# A nanobody against a Bacillota nuclease domain

The surface covered by this binder consists mostly of loops, together with part of a strand and a short stretch of helix. It belongs to a Phage-Barnase-EndoU-ColicinE5/D-RelE like nuclease 4 domain-containing protein from Bacillota, and the sequence here may be one domain of it. All structures and binding effects are computed, and none has been tested experimentally.

The target: MVEQSFKERVRLKLMNCAVLYYELLVQKDYLIFSREFKYQKYYIVSAFEDNFLHLTGVHTNLQAKNFFEKCYQKTLEDGDFEINDKSQKGSVRRKMSVLENAIQIFSSEAIVVEENFNKNRISCSFASSDKVCTIGFTKTKLAKPQTILKGYQLHDEVKVDLILSRNKGETDFQTVVYNTLDMTLEECMELIKTK

The starting binder, a 120-residue nanobody: QVQLQESGGGSVQAGGSLRLSCVASGSIEDFFFLDWYRQAPGKQRELVAGIFGKSKTRYGDFVKGRFTISRDNAKNTVYLQMDSLKPEDTAVYYCAAYNLSETEPKLNYWGHGTQVTVSS

Structure prediction before any mutation:
């Protein structure tokens, strides 16, 4: 039995998470490196406002960017989105339970990565997990958040050695977010150089 | 395709020493990381020691000055000198190398492992 309060709880969660999503993922790019990676030297995540909707599991007639803007501005109304059936409601419930953790994945000391992640007919370049949630990222050069799953869903993970960030629009990754290698910033930048 | 072959494992009494060797089938100068990992039964694989850059080394916290990693580029060999061995050091030890080549389709290489057993 689902009360009207479930949809209201989702609405409030979406708006609070949109603020965090903007701050942590829209304003910054992240570079993830592990010496255990087999297929790419590193992965770059560059999320935008219109990548938020896909993580939520709700349906809307709004364009994805406009949906995000209403969430961010705290102006999302009950009529702006739908949770249409029992199956979708279950999915939305699971996603809402981990959305805040997923947004903060690159701040986790427990982060692991699996390359070439495939689950539920979704194919991802890589997925990250912190034992609470799993996030898959698109197969583009600048990867986008594509899907979130409740719980640990990886089967062949490796530990992350280095995470760097840059402000959106910048070229160089000069902020160290996570560094298990005890490398200086100069060494980190040398490691990630491309030719 | 580079192949890594470990040797030098075996059984030793606590307090003893072993020297592990890892011979590569090609030049080790092309690798940005040259590492030793270990894995004990029921535990996750953990870094023991690594070389990166020209001469920088790092060690797992549990090493506490007892092990020394080194390399001989002319012999394409990486060494792990293990002194003051403890029963807790019992594990399979793996050599690993990480290549930064933009043209190489595979970036990491692993040996098959060598068993180290330390008796109390």
């Amino acid at each position: 039995m689902v009360e009207q309060s479930f949809k209201e709880r989702v609405r409030l969660k979406l708006m609070n998470c949109a603020v965090l999503y903007y701050e942590l993922l829209v304003q910054k790019d992240y570079l993830i490196f592990s010496r255990e990676f087999k297929y790419q030297k590193y992965y770059i995540v560059s999320a935008f406002e219109d990548n938020f909707l896909h993580l939520t599991g709700v349906h809307t007639n709004l364009q994805a960017k406009n949906f995000f803007e209403k969430c961010y501005q705290k102006t999302l109304e009950d009529g702006d989105f739908e949770i249409n059936d029992k199956s979708q409601k279950g999915s939305v419930r699971r996603k809402m339970s981990v959305l805040e953790n997923a947004i903060q994945i690159f701040s986790s000391e427990a982060i692991v990565v699996e390359e070439n992640f495939n689950k539920n007919r979704i194919s991802c370049s890589f997925a990250s997990s912190d034992k609470v949630c799993t996030i898959g990222f698109t197969k583009t050069k600048l990867a986008k958040p594509q899907t979130i799953l409740k719980g640990y869903q990886l089967h062949d993970e490796v530990k992350v050695d280095l995470i760097l960030s840059r402000n959106k629009g910048e070229t160089d990754f000069q902020t160290v977010v996570y560094n298990t290698l005890d490398m200086t910033l100069e060494e980190c930048m040398e490691l990630i150089k491309t030719k | 395709q580079v192949q890594l072959q470990e040797s030098g494992g075996g059984s030793v009494q606590a307090g003893g020493s072993l020297r592990l060797s890892c011979v590569a089938s090609g030049s080790i100068e092309d690798f940005f990381f040259l590492d030793w990992y270990r894995q004990a039964p029921g535990k996750q694989r953990e870094l023991v020691a690594g070389i990166f850059g020209k001469s920088k080394t790092r060690y797992g916290d549990f090493v506490k000055g007892r092990f020394t990693i080194s390399r001989d580029n002319a012999k394409n060999t990486v060494y792990l000198q293990m002194d003051s061995l403890k029963p807790e050091d019992t594990a399979v030890y793996y050599c690993a190398a990480y290549n930064l080549s933009e043209t190489e389709p595979k970036l990491n290489y692993w040996g098959h492992g060598t068993q180290v057993t330390v008796s109390s």

Numbering runs sequentially along each chain rather than following an antibody scheme. Every change is in the binder, and each mutant is made from and compared with the running best.

## The aromatic residues of CDR1 and CDR3

What does F33V + Y98I do? It replaces rings in CDR1 and CDR3 with branched aliphatic side chains. The starting design has no reliable placement on the target, so neither ring has known partners. The pair is expected to hurt and is dropped. The mutant cannot be placed either, leaving no contacts to explain the result.

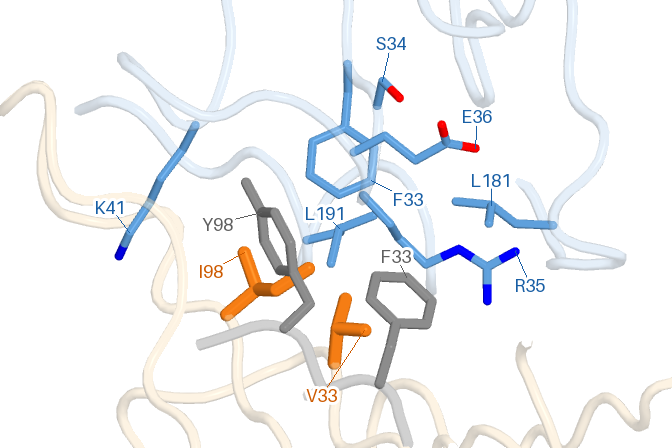
F33V + Y98I near target F33, R35 and L191, with old side chains gray, new ones orange and target residues blue. Throughout, dashed lines are the polar contacts of just the one model drawn; a bond that most other predictions lack is treated as absent in the text.

What about F32I + Y98H, which removes the neighboring CDR1 ring and puts a smaller, more polar ring in CDR3? Again the original contacts are unknown. This mutant is also expected to hurt. Its position remains uncertain, and neither change can be singled out.

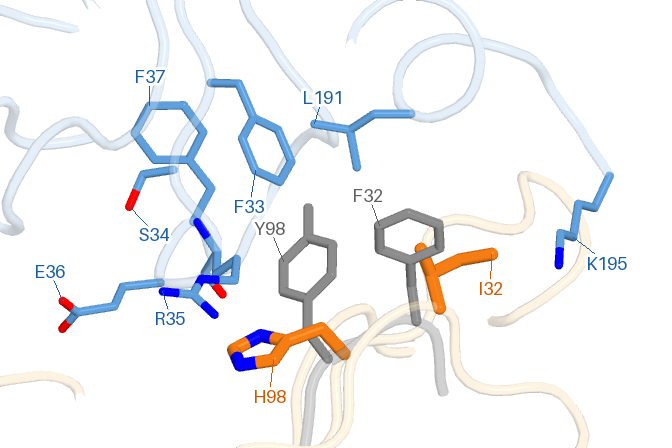
F32I + Y98H with target F33, R35, F37 and L191.

How does F33L fare alone, keeping a hydrophobic side chain at this still unplaced position? It is expected to hurt, so the starting design remains the running best. No dependable pose emerges, but the single change suggests that hydrophobicity alone does not replace phenylalanine.

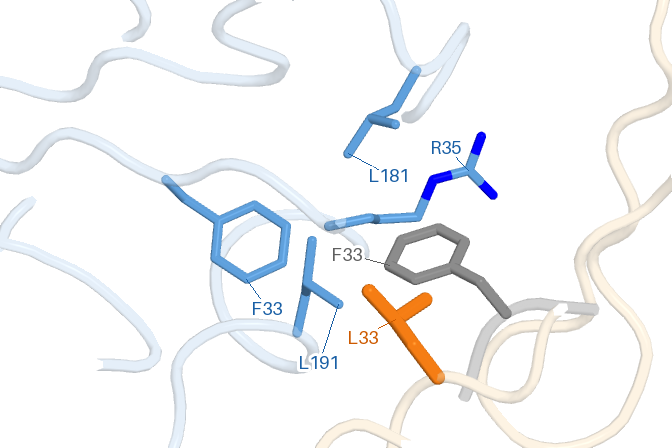
F33L with target F33, R35, L181 and L191.

## CDR2 position 56 and the ends of the other loops

What follows from K56R + L107N? The first change keeps a positive charge in CDR2, the second makes a CDR3 position polar, and neither old residue has established contacts. The pair is expected to help and becomes the running best. The binder now settles into a pose, with R56 forming salt bridges to target D182 and E187 and a hydrogen bond to the D182 backbone. N107 only grazes target K41. Arginine's broad guanidinium group plausibly suits this acidic patch, though the changes are not tested separately.

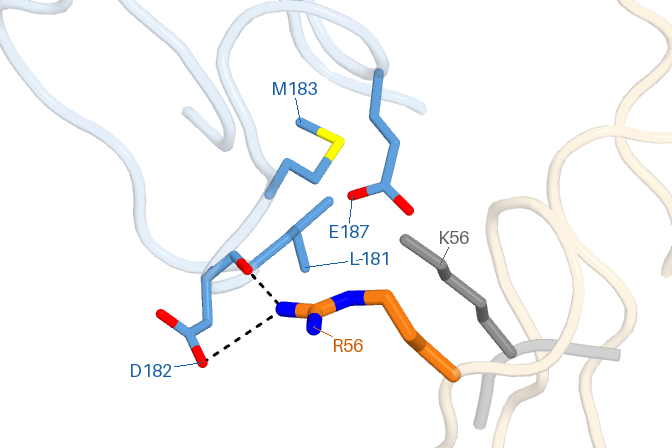
K56R with target L181, D182, M183 and E187.

What is the effect of R56H + E104N? Binder R56 holds target D182 and E187, while E104 in CDR3 has no lasting contact. The mutant is expected to hurt badly and is discarded. The pose becomes unreliable, perhaps because histidine is shorter and mostly uncharged, although E104N may contribute.

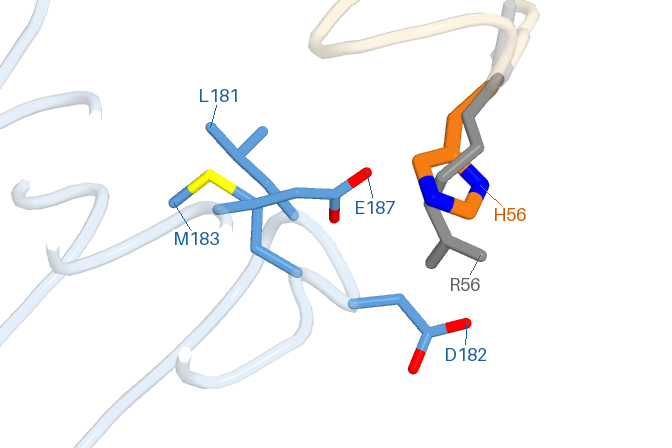
R56H laid onto the earlier pose, with target D182, M183 and E187.

How does F33L + N107K behave on this background? Binder F33 packs against target F33, R35, L181 and L191, and N107 brushes K41. A large loss of binding is predicted, and the pair is dropped. No clear pose survives. Leucine may fill the ring's space poorly, consistent with its earlier result, and the new lysine may repel target K41.

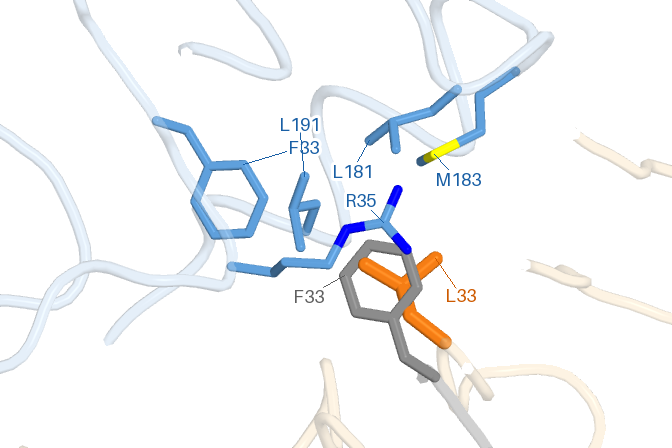
F33L with target F33, R35, L181, M183 and L191.

## CDR3 and the target's helix

What happens with T57Y + L100P? T57 in CDR2 has no steady partner, and L100 in CDR3 rests against E190 and L191 of the target's helix. These changes are expected to help, and both are carried forward. P100 keeps the L191 contact and makes a backbone hydrogen bond to target K41, while Y57 finds no partner. Elsewhere, binder N108 gains a hydrogen bond to target R35, and R56 loses its salt bridge to D182. Proline may hold the loop in a suitable shape, but an indirect effect of Y57 is possible.

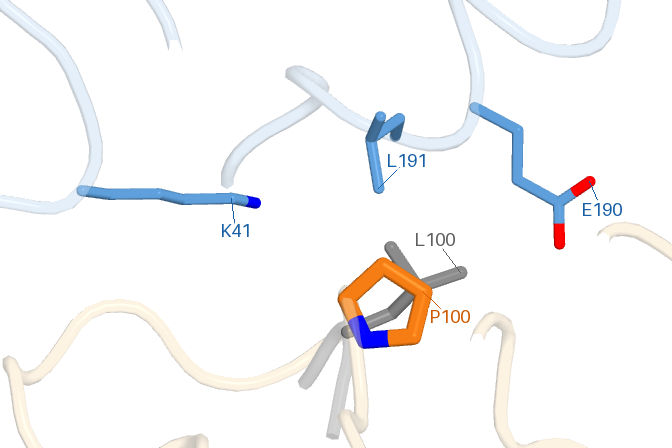
L100P with target K41, E190 and L191.

What does E102P do at a nearby CDR3 position with no persistent contact? It is expected to make little difference and is not kept. The proline does pack against target K193 and K195, so new contacts need not bring a predicted gain.

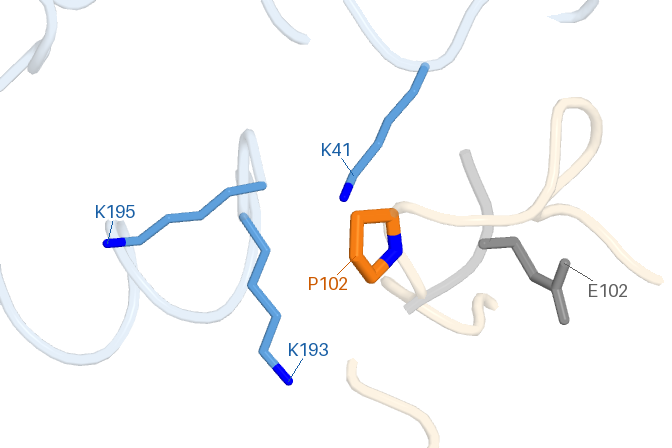
E102P with target K41, K193 and K195, the old binder laid onto the new pose.

## Around target R35 and L191

What comes of D35T + Y98F? Binder D35 in CDR1 forms a salt bridge with target R35, and Y98 packs against target F33, R35 and L191. The pair is expected to hurt severely and is set aside. The binder can no longer be placed with confidence. Threonine cannot supply the negative charge, a likely cause, but the missing tyrosine hydroxyl could matter too.

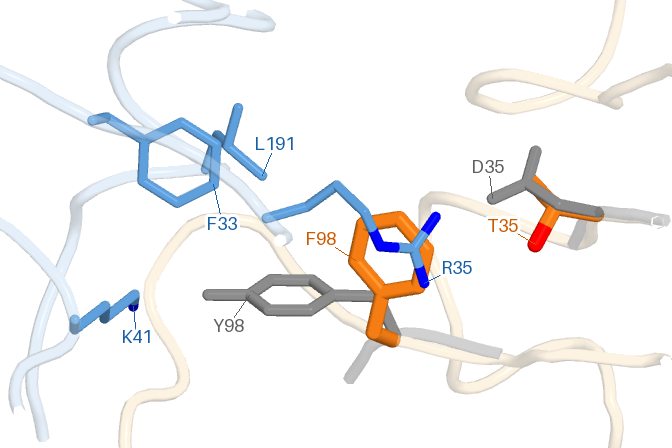
D35T + Y98F laid onto the earlier pose, with target F33, R35, K41 and L191.

How does F32Y + T103W compare? Binder F32 lies against target M183, E187, E190 and L191, while T103 in CDR3 scarcely reaches K195. This mutant is expected to hurt greatly and is not kept. Its pose is uncertain. The added hydroxyl may fit poorly against the helix, or the bulky tryptophan may disturb CDR3.

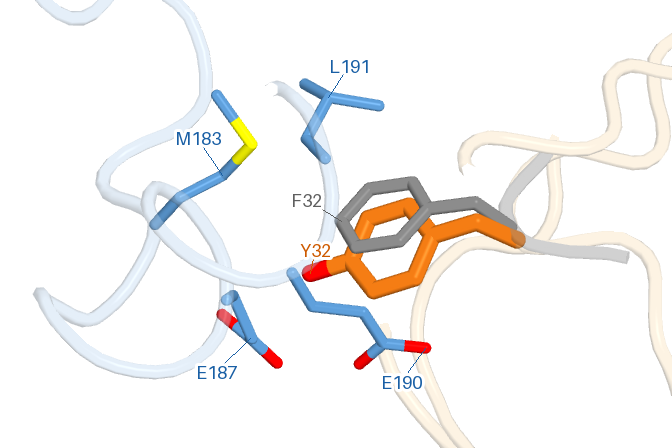
F32Y laid onto the earlier pose, with target M183, E187, E190 and L191.

What does the charge reversal R58D do in CDR2, where the arginine packs against target L181? It is expected to help and gives the new running best. D58 retains that contact and adds a salt bridge to target R35, against which binder D35 now also packs. Binder F32 loses touch with E190, and N108 gives up the hydrogen bond it had gained to R35. This change stands alone, and the likely explanation is that attraction replaces repulsion beside the target's arginine.

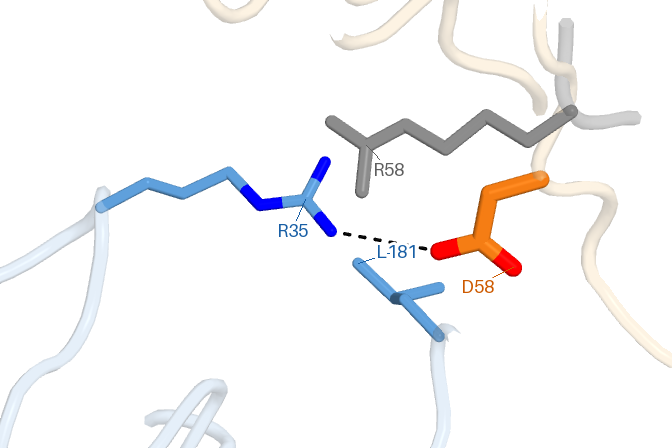
R58D with target R35 and L181.

## The CDR1 rings and the tip of CDR3

What is the result of F32Y + P100G? Binder F32 contacts target M183, E187 and L191, and P100 packs against E190 and L191 while its backbone bonds to K41. The pair is expected to hurt and is dropped. Y32 touches only L191, and G100 has no steady contact. Binder Y98 also loses L191, and framework Q44 loses a hydrogen bond to the target's H155 backbone. Glycine may loosen the loop, and tyrosine may sit less well than phenylalanine.

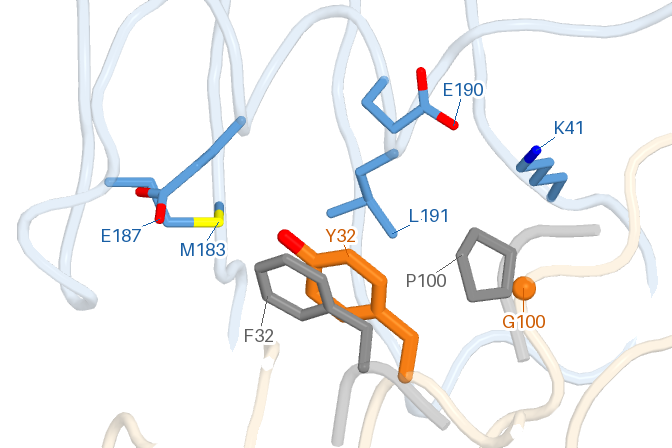
F32Y + P100G with target K41, M183, E187, E190 and L191.

What about S101P + E104G in CDR3? Binder S101 hydrogen-bonds to target K193, and E104 now packs against K41 and bonds to its backbone. The mutant is expected to hurt heavily, so the running best stands. No trustworthy pose remains. Both polar side chains are gone, and either change could reshape the loop.

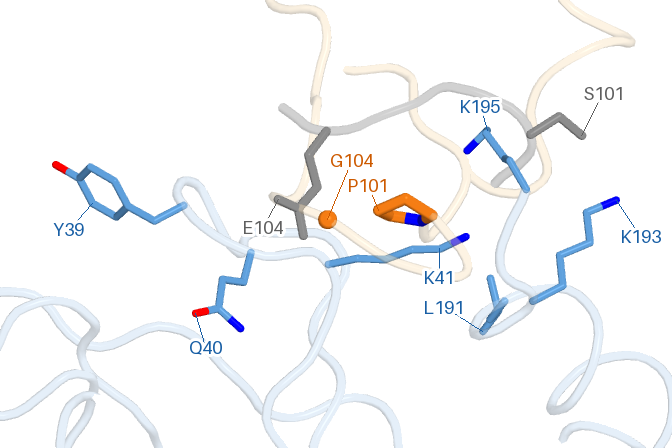
S101P + E104G laid onto the earlier pose, with target K41, K193 and K195.

How does F32L + N107V fare? Binder F32 spans target M183, E187 and L191, and N107 leans on K41. Predicted binding falls sharply, and the pair is discarded. L32 reaches only L191, V107 has no stable partner, and binder F33 and Y98 both lose L191. The smaller leucine may unsettle the aromatic cluster, though valine could share the blame.

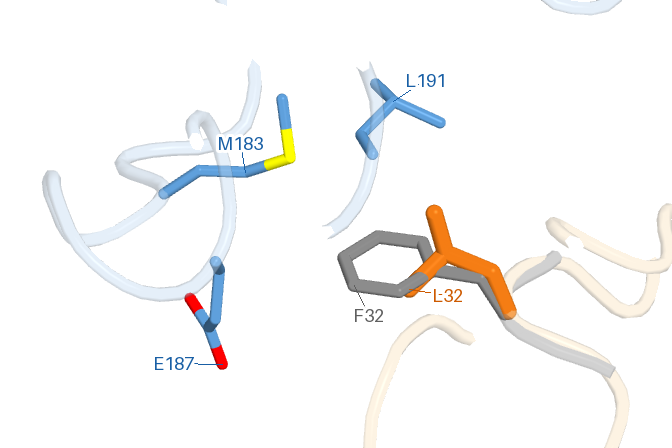
F32L with target M183, E187 and L191.

What does F33N do to the binder ring that lies against target F33, R35, L181 and L191? It is expected to hurt badly and is rejected. The pose becomes unreliable. As with leucine, the ring's broad face is missing, and a small polar amide probably suits this largely hydrophobic site poorly.

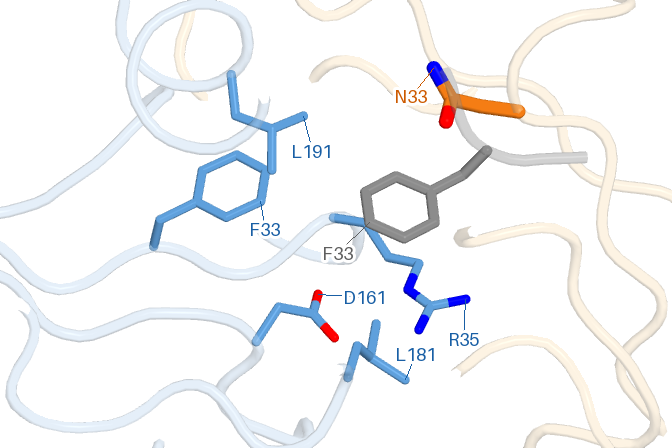
F33N laid onto the earlier pose, with target F33, R35, L181 and L191.

What does S101P do alone, replacing the serine that bonds to target K193? It is expected to hurt greatly and is not kept. P101 makes no lasting contact, and the hydrogen bonds from binder P100 to K41 and from Q44 to H155 disappear. Losing the hydroxyl while constraining the backbone probably displaces CDR3. This change could account for the earlier S101P + E104G result, leaving the effect of E104G unresolved.

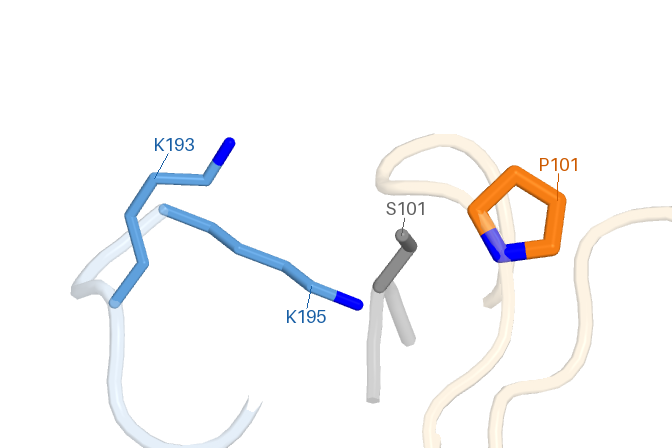
S101P with target K193 and K195.

## The whole interface

The best design overall carries K56R + T57Y + R58D + L100P + L107N. It has a confidently modeled interface and is predicted to bind far better than the start.

Its sequence: QVQLQESGGGSVQAGGSLRLSCVASGSIEDFFFLDWYRQAPGKQRELVAGIFGKSRYDYGDFVKGRFTISRDNAKNTVYLQMDSLKPEDTAVYYCAAYNPSETEPKNNYWGHGTQVTVSS

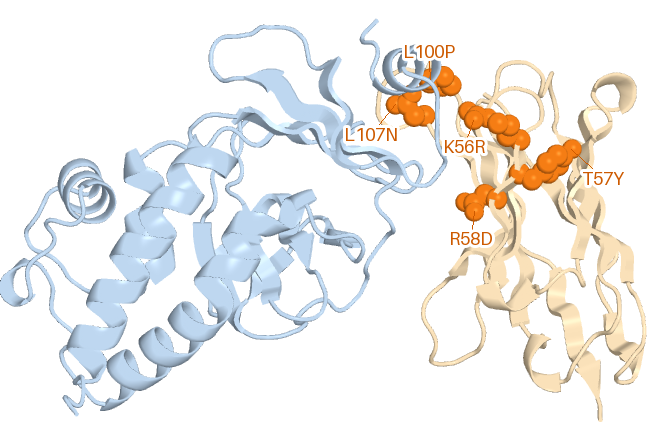
The final complex, with the target pale blue, the binder pale orange and side chains that differ from the start as orange spheres.

The predictions favor an aromatic core, with binder F32, F33, F52 and Y98 covering target F33, L181, M183 and L191. Phenylalanine at 33 has the most direct support, since single changes to leucine and asparagine are both expected to hurt. F32 and Y98 are replaced only alongside other changes, and F52 is untested.

Around that core, they favor complementary charges: binder D35 and D58 beside target R35, and R56 against E187 and the D182 backbone. The framework adds Y37 and R45 against target E36, and Q44 against the H155 backbone.

In CDR3, they favor proline at 100 against the helix and serine at 101 for target K193. Binder E104 and N107 meet K41, and N108 bonds to the backbone of R35 and F37. The models argue against shrinking the core rings, placing a positive charge at 58, removing the charges at 35 and 56, or putting proline at 101.